# Shaping a minibinder against a Flavobacterium lipocalin-like protein

The surface our binder covers is a stretch of β-strands and neighbouring loops, where aromatic and aliphatic side chains lie among charged and polar ones. It belongs to a lipocalin-like domain-containing protein from Flavobacterium, possibly shown here as a single domain. The binder is a helical miniprotein of 67 residues.

Target sequence: MKSFSKFGLVLWFSAILLTSCGGDDNPSTPASIVAKWTPTRTIISANGGNISSDYVGNEPGCDKDYIEFTATNAFNNVVFFKDASNVCTPSAAEPATYSKTDNSLVITGDVYGGTYEIIRLTNSELRIKSEETNAGVTTSTSRYFRKVVE

Starting binder: NDYNDDDDIIALLIRALLKLLREALRDATDPETKEIIIEIAEFFMEYIPLEPHVRQKFLALLKALRQ

The two are predicted to dock like this:
């Protein structure tokens, strides 16, 4: 098999359409933040050391937790858990908003509320960083996400 | 303070507490025991830095436990 089938091309175009985004929110880079993103790990760094932690919040047997950035500047945060009847149940946080300018990302509301730098944004990976400085010590937190593929 | 890539104690604590909350929700746990578990989880959330998704997961489980 030396070439893609028509079905392969259609799936490839559909994936491209999912990365499409509008308006002034997008930088000149090819990838779009408009998607669902599942957390994979976090790295906290200070004074040359770091702590790396895999995301361990996902409920076994349920869909993975995710954040979502919409084309209308909404920010959604959805977690899954099994209820008392062992049924997978989504729980969405209160709706929030986001603003993206170049590599600057601001989320207003929700537990993700804050200012971030986008360190990496590709068609499959999102990495954002926040920093805090106290008494001359800078702590940075890098959060890693992978795009949810339907 | 030095941080090491292999230090995963916080992930262990989070996993253990998520298991405790999940079991309390599924088992016929008496109200006094549920309240103690809720207080432990709220104490943990106040004093342990949590990923935003993990914090929201705890909040969702605590809400379900209080019903």

Every structure and outcome we will see is a prediction, with no binding measurement behind it.

At the start, the binder's first helix lies along the target's Val56, Glu59, Phe81 and Asp83. Its third helix runs from the target's Tyr55, Val111 and Tyr112 across Val79 to Phe81. We make each mutant from the best design so far, the reference, and compare the two. Changes always refer to the binder.

## 1. Asn4→Ser

Asn4→Ser ranks about level with the reference. In the binder's N-terminal loop, asparagine only grazes the target's Asn50, Ile51 and Ser52, and serine finds no lasting contact. That touch appears dispensable, and we keep the starting design.

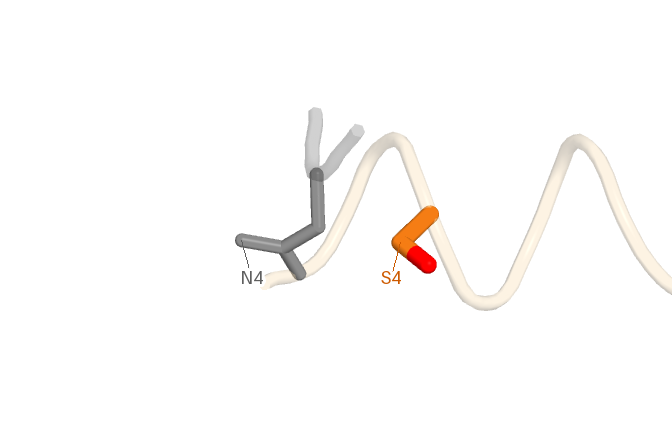
Asn4→Ser, with the old binder laid onto the new pose, shows the old side chain in gray and the new in orange, while target residues, blue in these close-ups, are too distant to draw. Each close-up shows one of several predicted models, with close polar atoms joined by dashes; a bond that most other predictions lack is treated as absent in the text.

## 2. Arg15→Ile + Pro52→Met

Arg15→Ile + Pro52→Met is predicted to impair binding. In the reference, Arg15 of the first helix rests on the target's Val56, while Pro52 opens the third helix against the target's Val111, Tyr112 and Arg143. The mutant cannot be placed reliably. Losing a compact, rigid ring at the helix start may be the trouble, but the changes come together and we drop both.

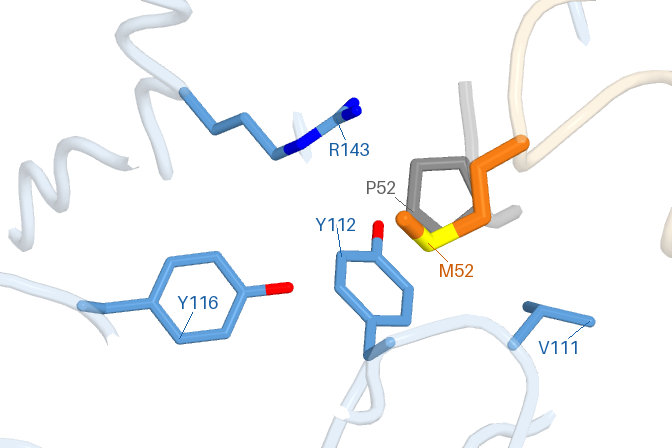
Pro52→Met is shown with the target's Val111, Tyr112, Tyr116 and Arg143.

## 3. Leu59→Arg

With Leu59→Arg, the ranking hardly moves. Neither side chain at this third-helix position holds a contact with the target. The binder's His53 gains packing on the target's Asp65 and Val79, to no evident benefit, so the reference stands.

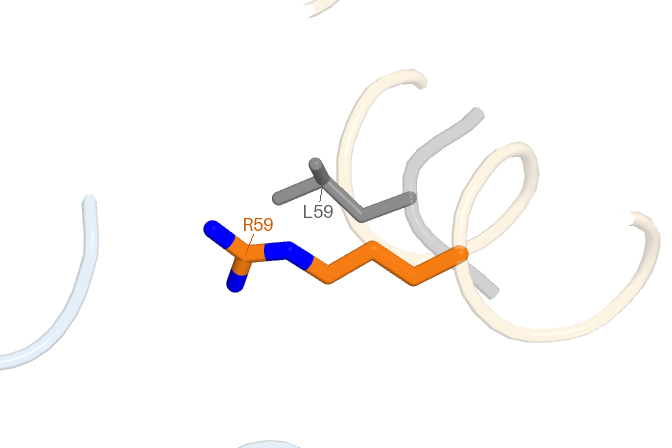
Leu59→Arg has no target residue near enough to draw.

## 4. Tyr3→Arg + Arg15→Asn

Tyr3→Arg + Arg15→Asn is expected neither to help nor to hurt. Position 3, in the N-terminal loop, loses its faint touch on the target's Ile44 and Ile51, and Asn15 only skims the target's Val56. Arginine thus seems inessential at 15, which adds to our suspicion of the earlier proline replacement. Neither change is kept.

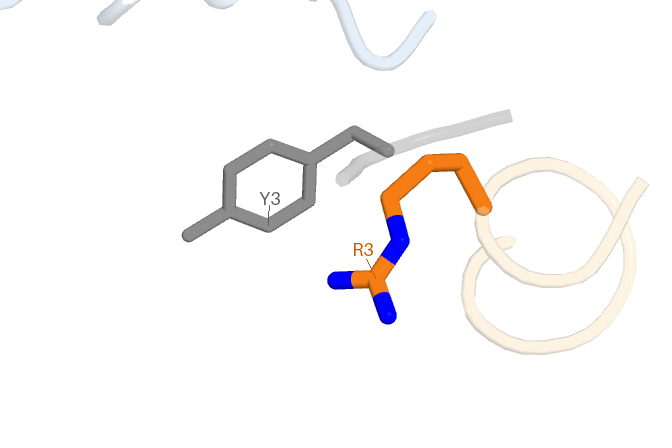
Tyr3→Arg appears with the old binder laid onto the new pose and no target residue in range.

## 5. Arg55→Lys + Lys57→Arg

Arg55→Lys + Lys57→Arg is inferior by the score. On the third helix, Arg55 leans on the target's Val111. Lys57 crosses the target's Val79, forms a salt bridge with its Asp65 and hydrogen-bonds to the backbone of its Gly57 and Phe80. The mutant has no dependable pose, although both charges are preserved. Perhaps arginine's broad tip fits poorly where lysine's small ammonium group sits, but this pair cannot settle that. We discard it.

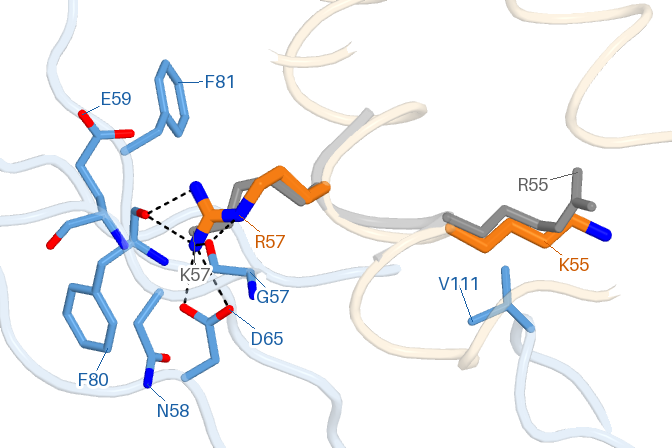
Lys57→Arg and Arg55→Lys are shown with target residues including Gly57, Asp65, Phe80 and Val111.

## 6. Tyr3→Phe + Leu61→Ile

Tyr3→Phe + Leu61→Ile leaves predicted binding much as it was. Phe3 has no stable partner, while Ile61 on the third helix meets the target's Phe81 just as leucine does, suggesting that either greasy shape will serve. The binder's Arg26 gains contact with the target's Asn86, and its His53 with Asp65 and Val79, yet the reference stays.

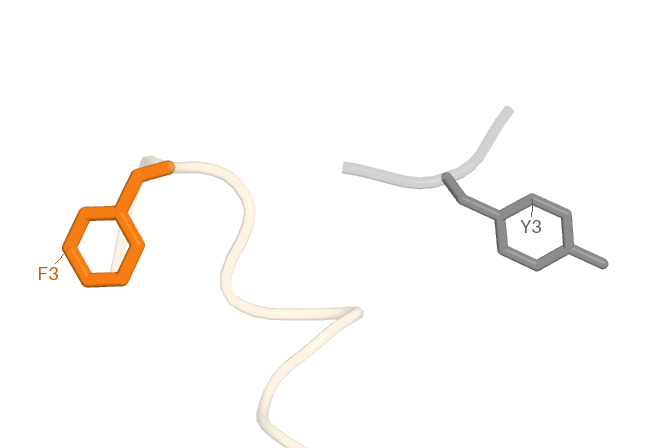
Tyr3→Phe is drawn with the old binder laid onto the new pose, too far from the target for any of its residues to appear.

## 7. Tyr3→Met

Tyr3→Met ranks better and becomes the reference. Methionine gives up tyrosine's slight touch on the target's Ile44 and Ile51 and makes no persistent contact of its own. The mutants carrying arginine or phenylalanine here lose that touch too, without improving, so the contacts do not explain this gain.

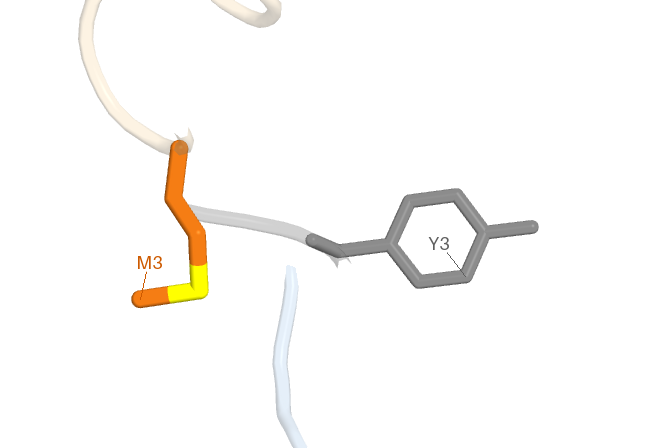
Tyr3→Met is shown with the old binder laid onto the new pose and no target residue nearby.

## 8. Arg26→His

Arg26→His is expected to reduce affinity sharply. In the current reference, this first-helix arginine lies against the target's Lys82, and with histidine the binder's placement becomes uncertain. A short, mostly neutral ring may lack the reach or charge that suits this edge near the target's Asp83, though so modest a contact hardly accounts for the loss. Arginine stays.

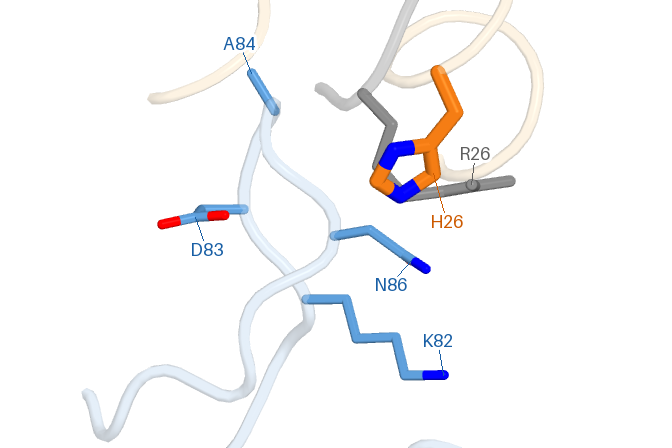
Arg26→His is shown beside the target's Lys82, Asp83, Ala84 and Asn86.

## 9. Lys57→Ile

Lys57→Ile ranks far worse. Isoleucine can supply neither the salt bridge to the target's Asp65 nor the hydrogen bonds to the backbone of its Gly57 and Phe80, and no convincing pose emerges. Taken with the arginine mutant, this suggests a site that needs both a positive charge and lysine's slender shape. We keep Lys57.

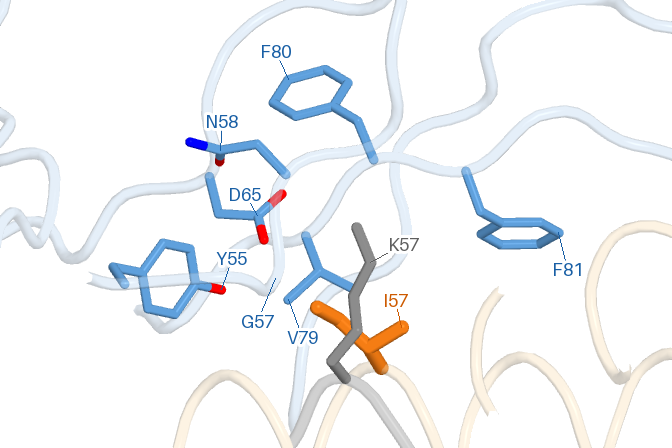
Lys57→Ile is shown among target residues including Gly57, Asp65, Val79 and Phe80.

## 10. Ala60→Arg

For Ala60→Arg, the prediction is severely impaired binding. Alanine's methyl group, on the third helix, sits against the target's Phe81, whereas the arginine mutant has no trustworthy placement. A long, charged side chain probably cannot be accommodated in this close, nonpolar contact, and alanine remains.

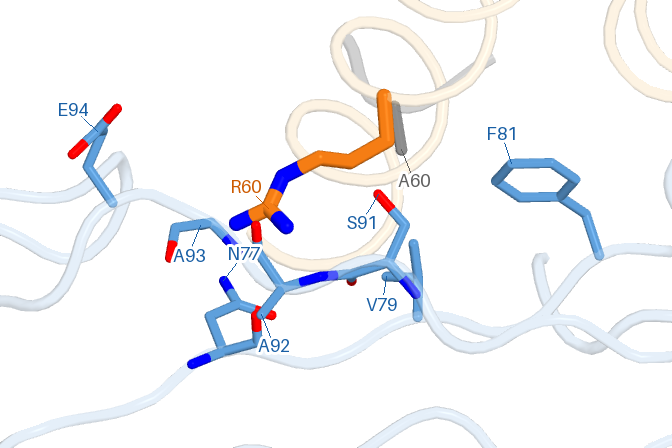
Ala60→Arg, laid onto the earlier design's pose, is shown with target residues including Val79, Phe81, Ser91 and Ala93.

## 11. His53→Ser

His53→Ser is predicted to improve binding. Near the start of the third helix, histidine touches the target's Pro39, Tyr55 and Tyr112 and hydrogen-bonds to Tyr112. Serine loses Pro39 but keeps both tyrosines and the hydrogen bond. Elsewhere, the binder's Lys57 gains packing on the target's Phe80, while its Arg22 loses hydrogen bonds to the backbone of the target's Gly57 and Asn58. A smaller polar group may let the helix seat more comfortably. This is our new reference.

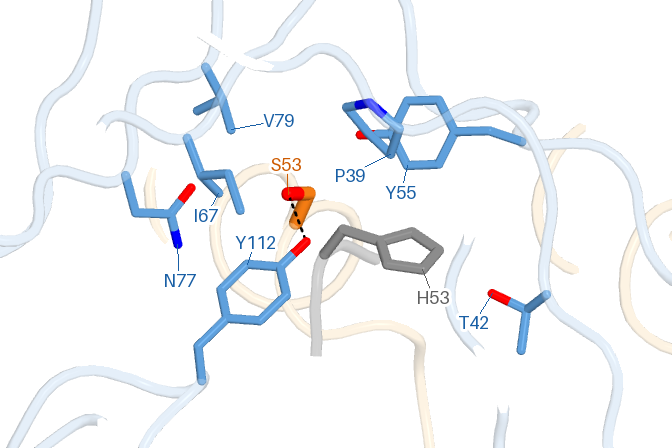
His53→Ser is shown with target residues including Pro39, Tyr55, Asn77 and Tyr112.

## 12. Leu18→Ile + Arg26→His + Glu51→Tyr + Ala60→Asp

Leu18→Ile + Arg26→His + Glu51→Tyr + Ala60→Asp is expected to hurt badly. In the reference, the first helix's Leu18 brushes the target's Val56 and Gly57, and Arg26 now only grazes its Asp83, Ala84 and Asn86. Glu51, in the loop before the third helix, hydrogen-bonds to the target's Thr42, and Ala60 meets its Phe81.

The mutant yields no reliable pose. His26 is already costly alone, and Asp60 again puts a charge against the ring, but we cannot divide the blame. All four changes are dropped.

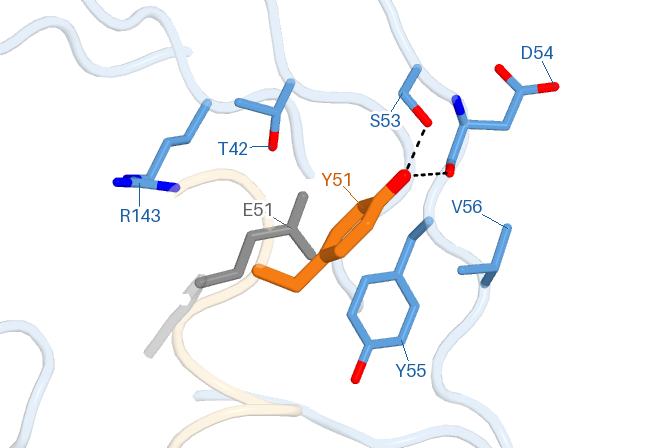
Glu51→Tyr is shown with target residues including Thr42, Tyr55 and Arg143.

## 13. Ala11→Asn + Arg15→Lys

Ala11→Asn + Arg15→Lys is superior by the score. On the first helix, Ala11 scarcely reaches the target's Val56, while asparagine rests on it and hydrogen-bonds to the backbone of the target's Asp54. Lys15 preserves arginine's contact with Val56, and the binder's Asp7 leaves the target's Ile51. The new hydrogen bond is a plausible source of the gain, though neither change is tested alone. Both enter the reference.

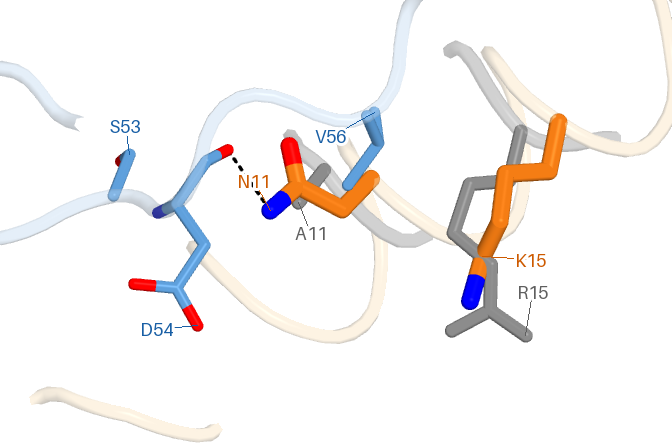
Ala11→Asn and Arg15→Lys are shown with the target's Ser53, Asp54 and Val56.

## 14. Leu25→Ile + Arg55→Val + Gln56→Asn + Leu61→Met

Leu25→Ile + Arg55→Val + Gln56→Asn + Leu61→Met is expected to enhance affinity. Three changes preserve their partners on the target: Ile25 on the first helix keeps Phe81, Asp83 and Ala84, Val55 keeps Val111, and Met61 keeps Phe81.

On the third helix, Gln56 lies against the target's Asn77, Val79 and Ala93. The shorter Asn56 trades Val79 for Val111 and adds hydrogen bonds to the target's Asn77 and Asp110. The binder's Glu51 shifts its packing from the target's Thr42 to Tyr55, and its Lys57 loses packing on Phe80. Better placement of the amide could explain the gain, but no single change can claim it. We carry all four forward.

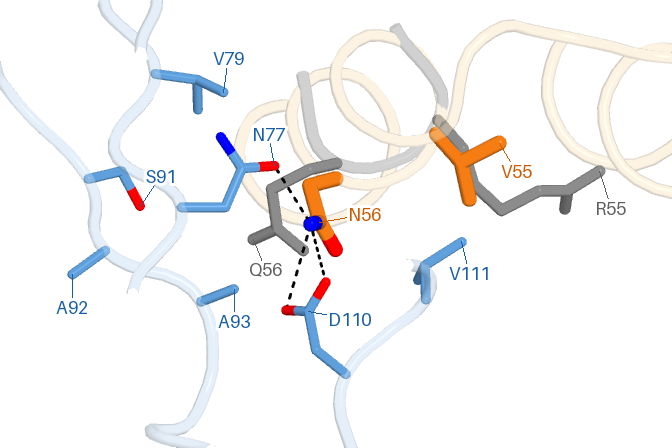
Gln56→Asn and Arg55→Val are shown with target residues including Asn77, Ala93, Asp110 and Val111.

## 15. Asp2→Ser

Asp2→Ser makes no real difference to the ranking. Aspartate in the N-terminal loop has no regular partner, and serine merely brushes the target's Asn50. That seems too slight to matter, and the reference is unchanged.

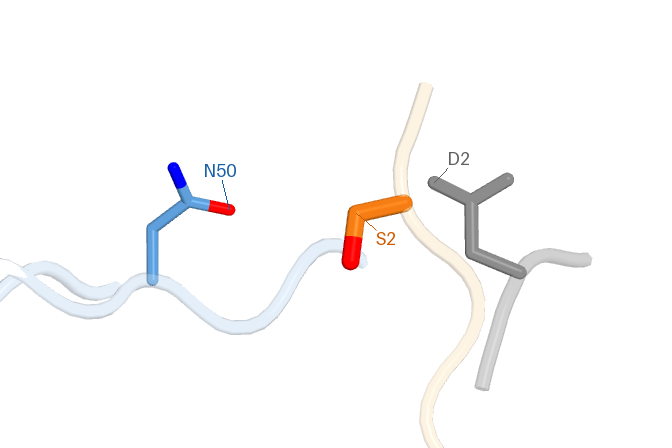
Asp2→Ser is shown near the target's Asn50.

## 16. Asn4→Ser + Ala16→Ile

Asn4→Ser + Ala16→Ile scores on a par with the reference. Position 4 again loses its light touch on the target's Asn50, Ile51 and Ser52. Position 16, on the first helix, engages the target with neither side chain. We keep neither change.

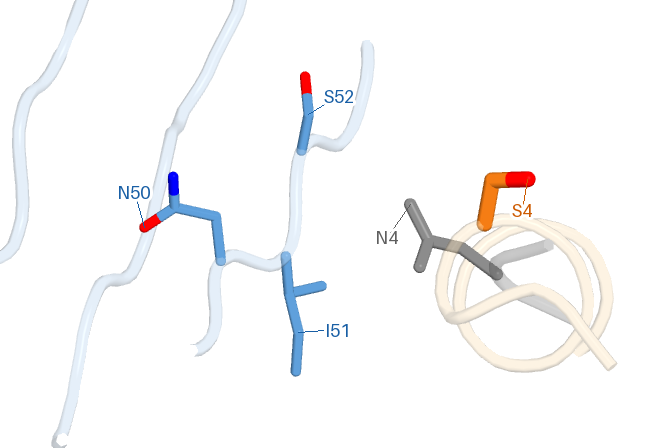
Asn4→Ser is shown with the target's Asn50, Ile51 and Ser52.

## What this target asks of a binder

The best design is mutant 14, which ranks far better than the start and has a confidently predicted interface. It carries Tyr3→Met + Ala11→Asn + Arg15→Lys + Leu25→Ile + His53→Ser + Arg55→Val + Gln56→Asn + Leu61→Met.

Final binder: NDMNDDDDIINLLIKALLKLLREAIRDATDPETKEIIIEIAEFFMEYIPLEPSVVNKFLAMLKALRQ

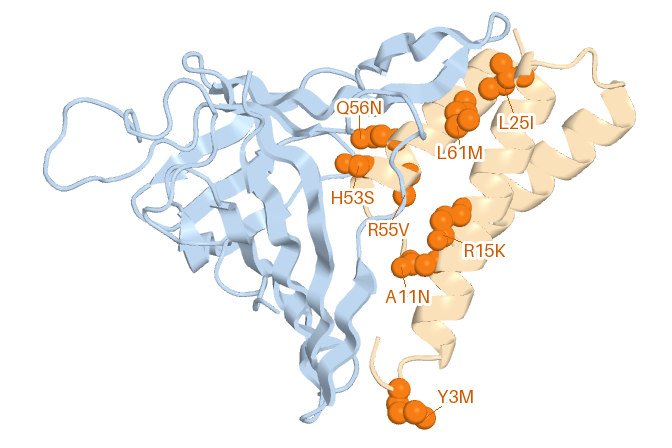
The final complex shows the target in pale blue and the binder in pale orange, with side chains that differ from the start as orange spheres.

Along the third helix, the predictions favor lysine at 57, reaching the target's Asp65 and nearby backbone. They favor small polar side chains at 53 and 56: serine bonds to the target's Asn77 and Tyr112, and asparagine to its Asn77 and Asp110. The binder's Pro52 and Val55 cover the target's Val111, and its Val54 meets Tyr55. Around the target's Phe81, the preferred design is nonpolar, with alanine at binder positions 60 and 64 and longer greasy chains at 25 and 61.

On the first helix, Asn11 bonds to the target's backbone and joins Ile14 and Lys15 around the target's Val56. Salt bridges from the binder's Arg22 to the target's Glu59, and from its loop residue Glu51 to the target's Arg143, complete the interface.

The predictions argue against replacing Lys57, putting a charged side chain at 60 or using histidine at 26, and more tentatively against losing Pro52. Binder positions 2, 4, 16 and 59 offer little with the changes tried. What the models favor here is a close nonpolar fit, with polar groups of just the length to reach their partners.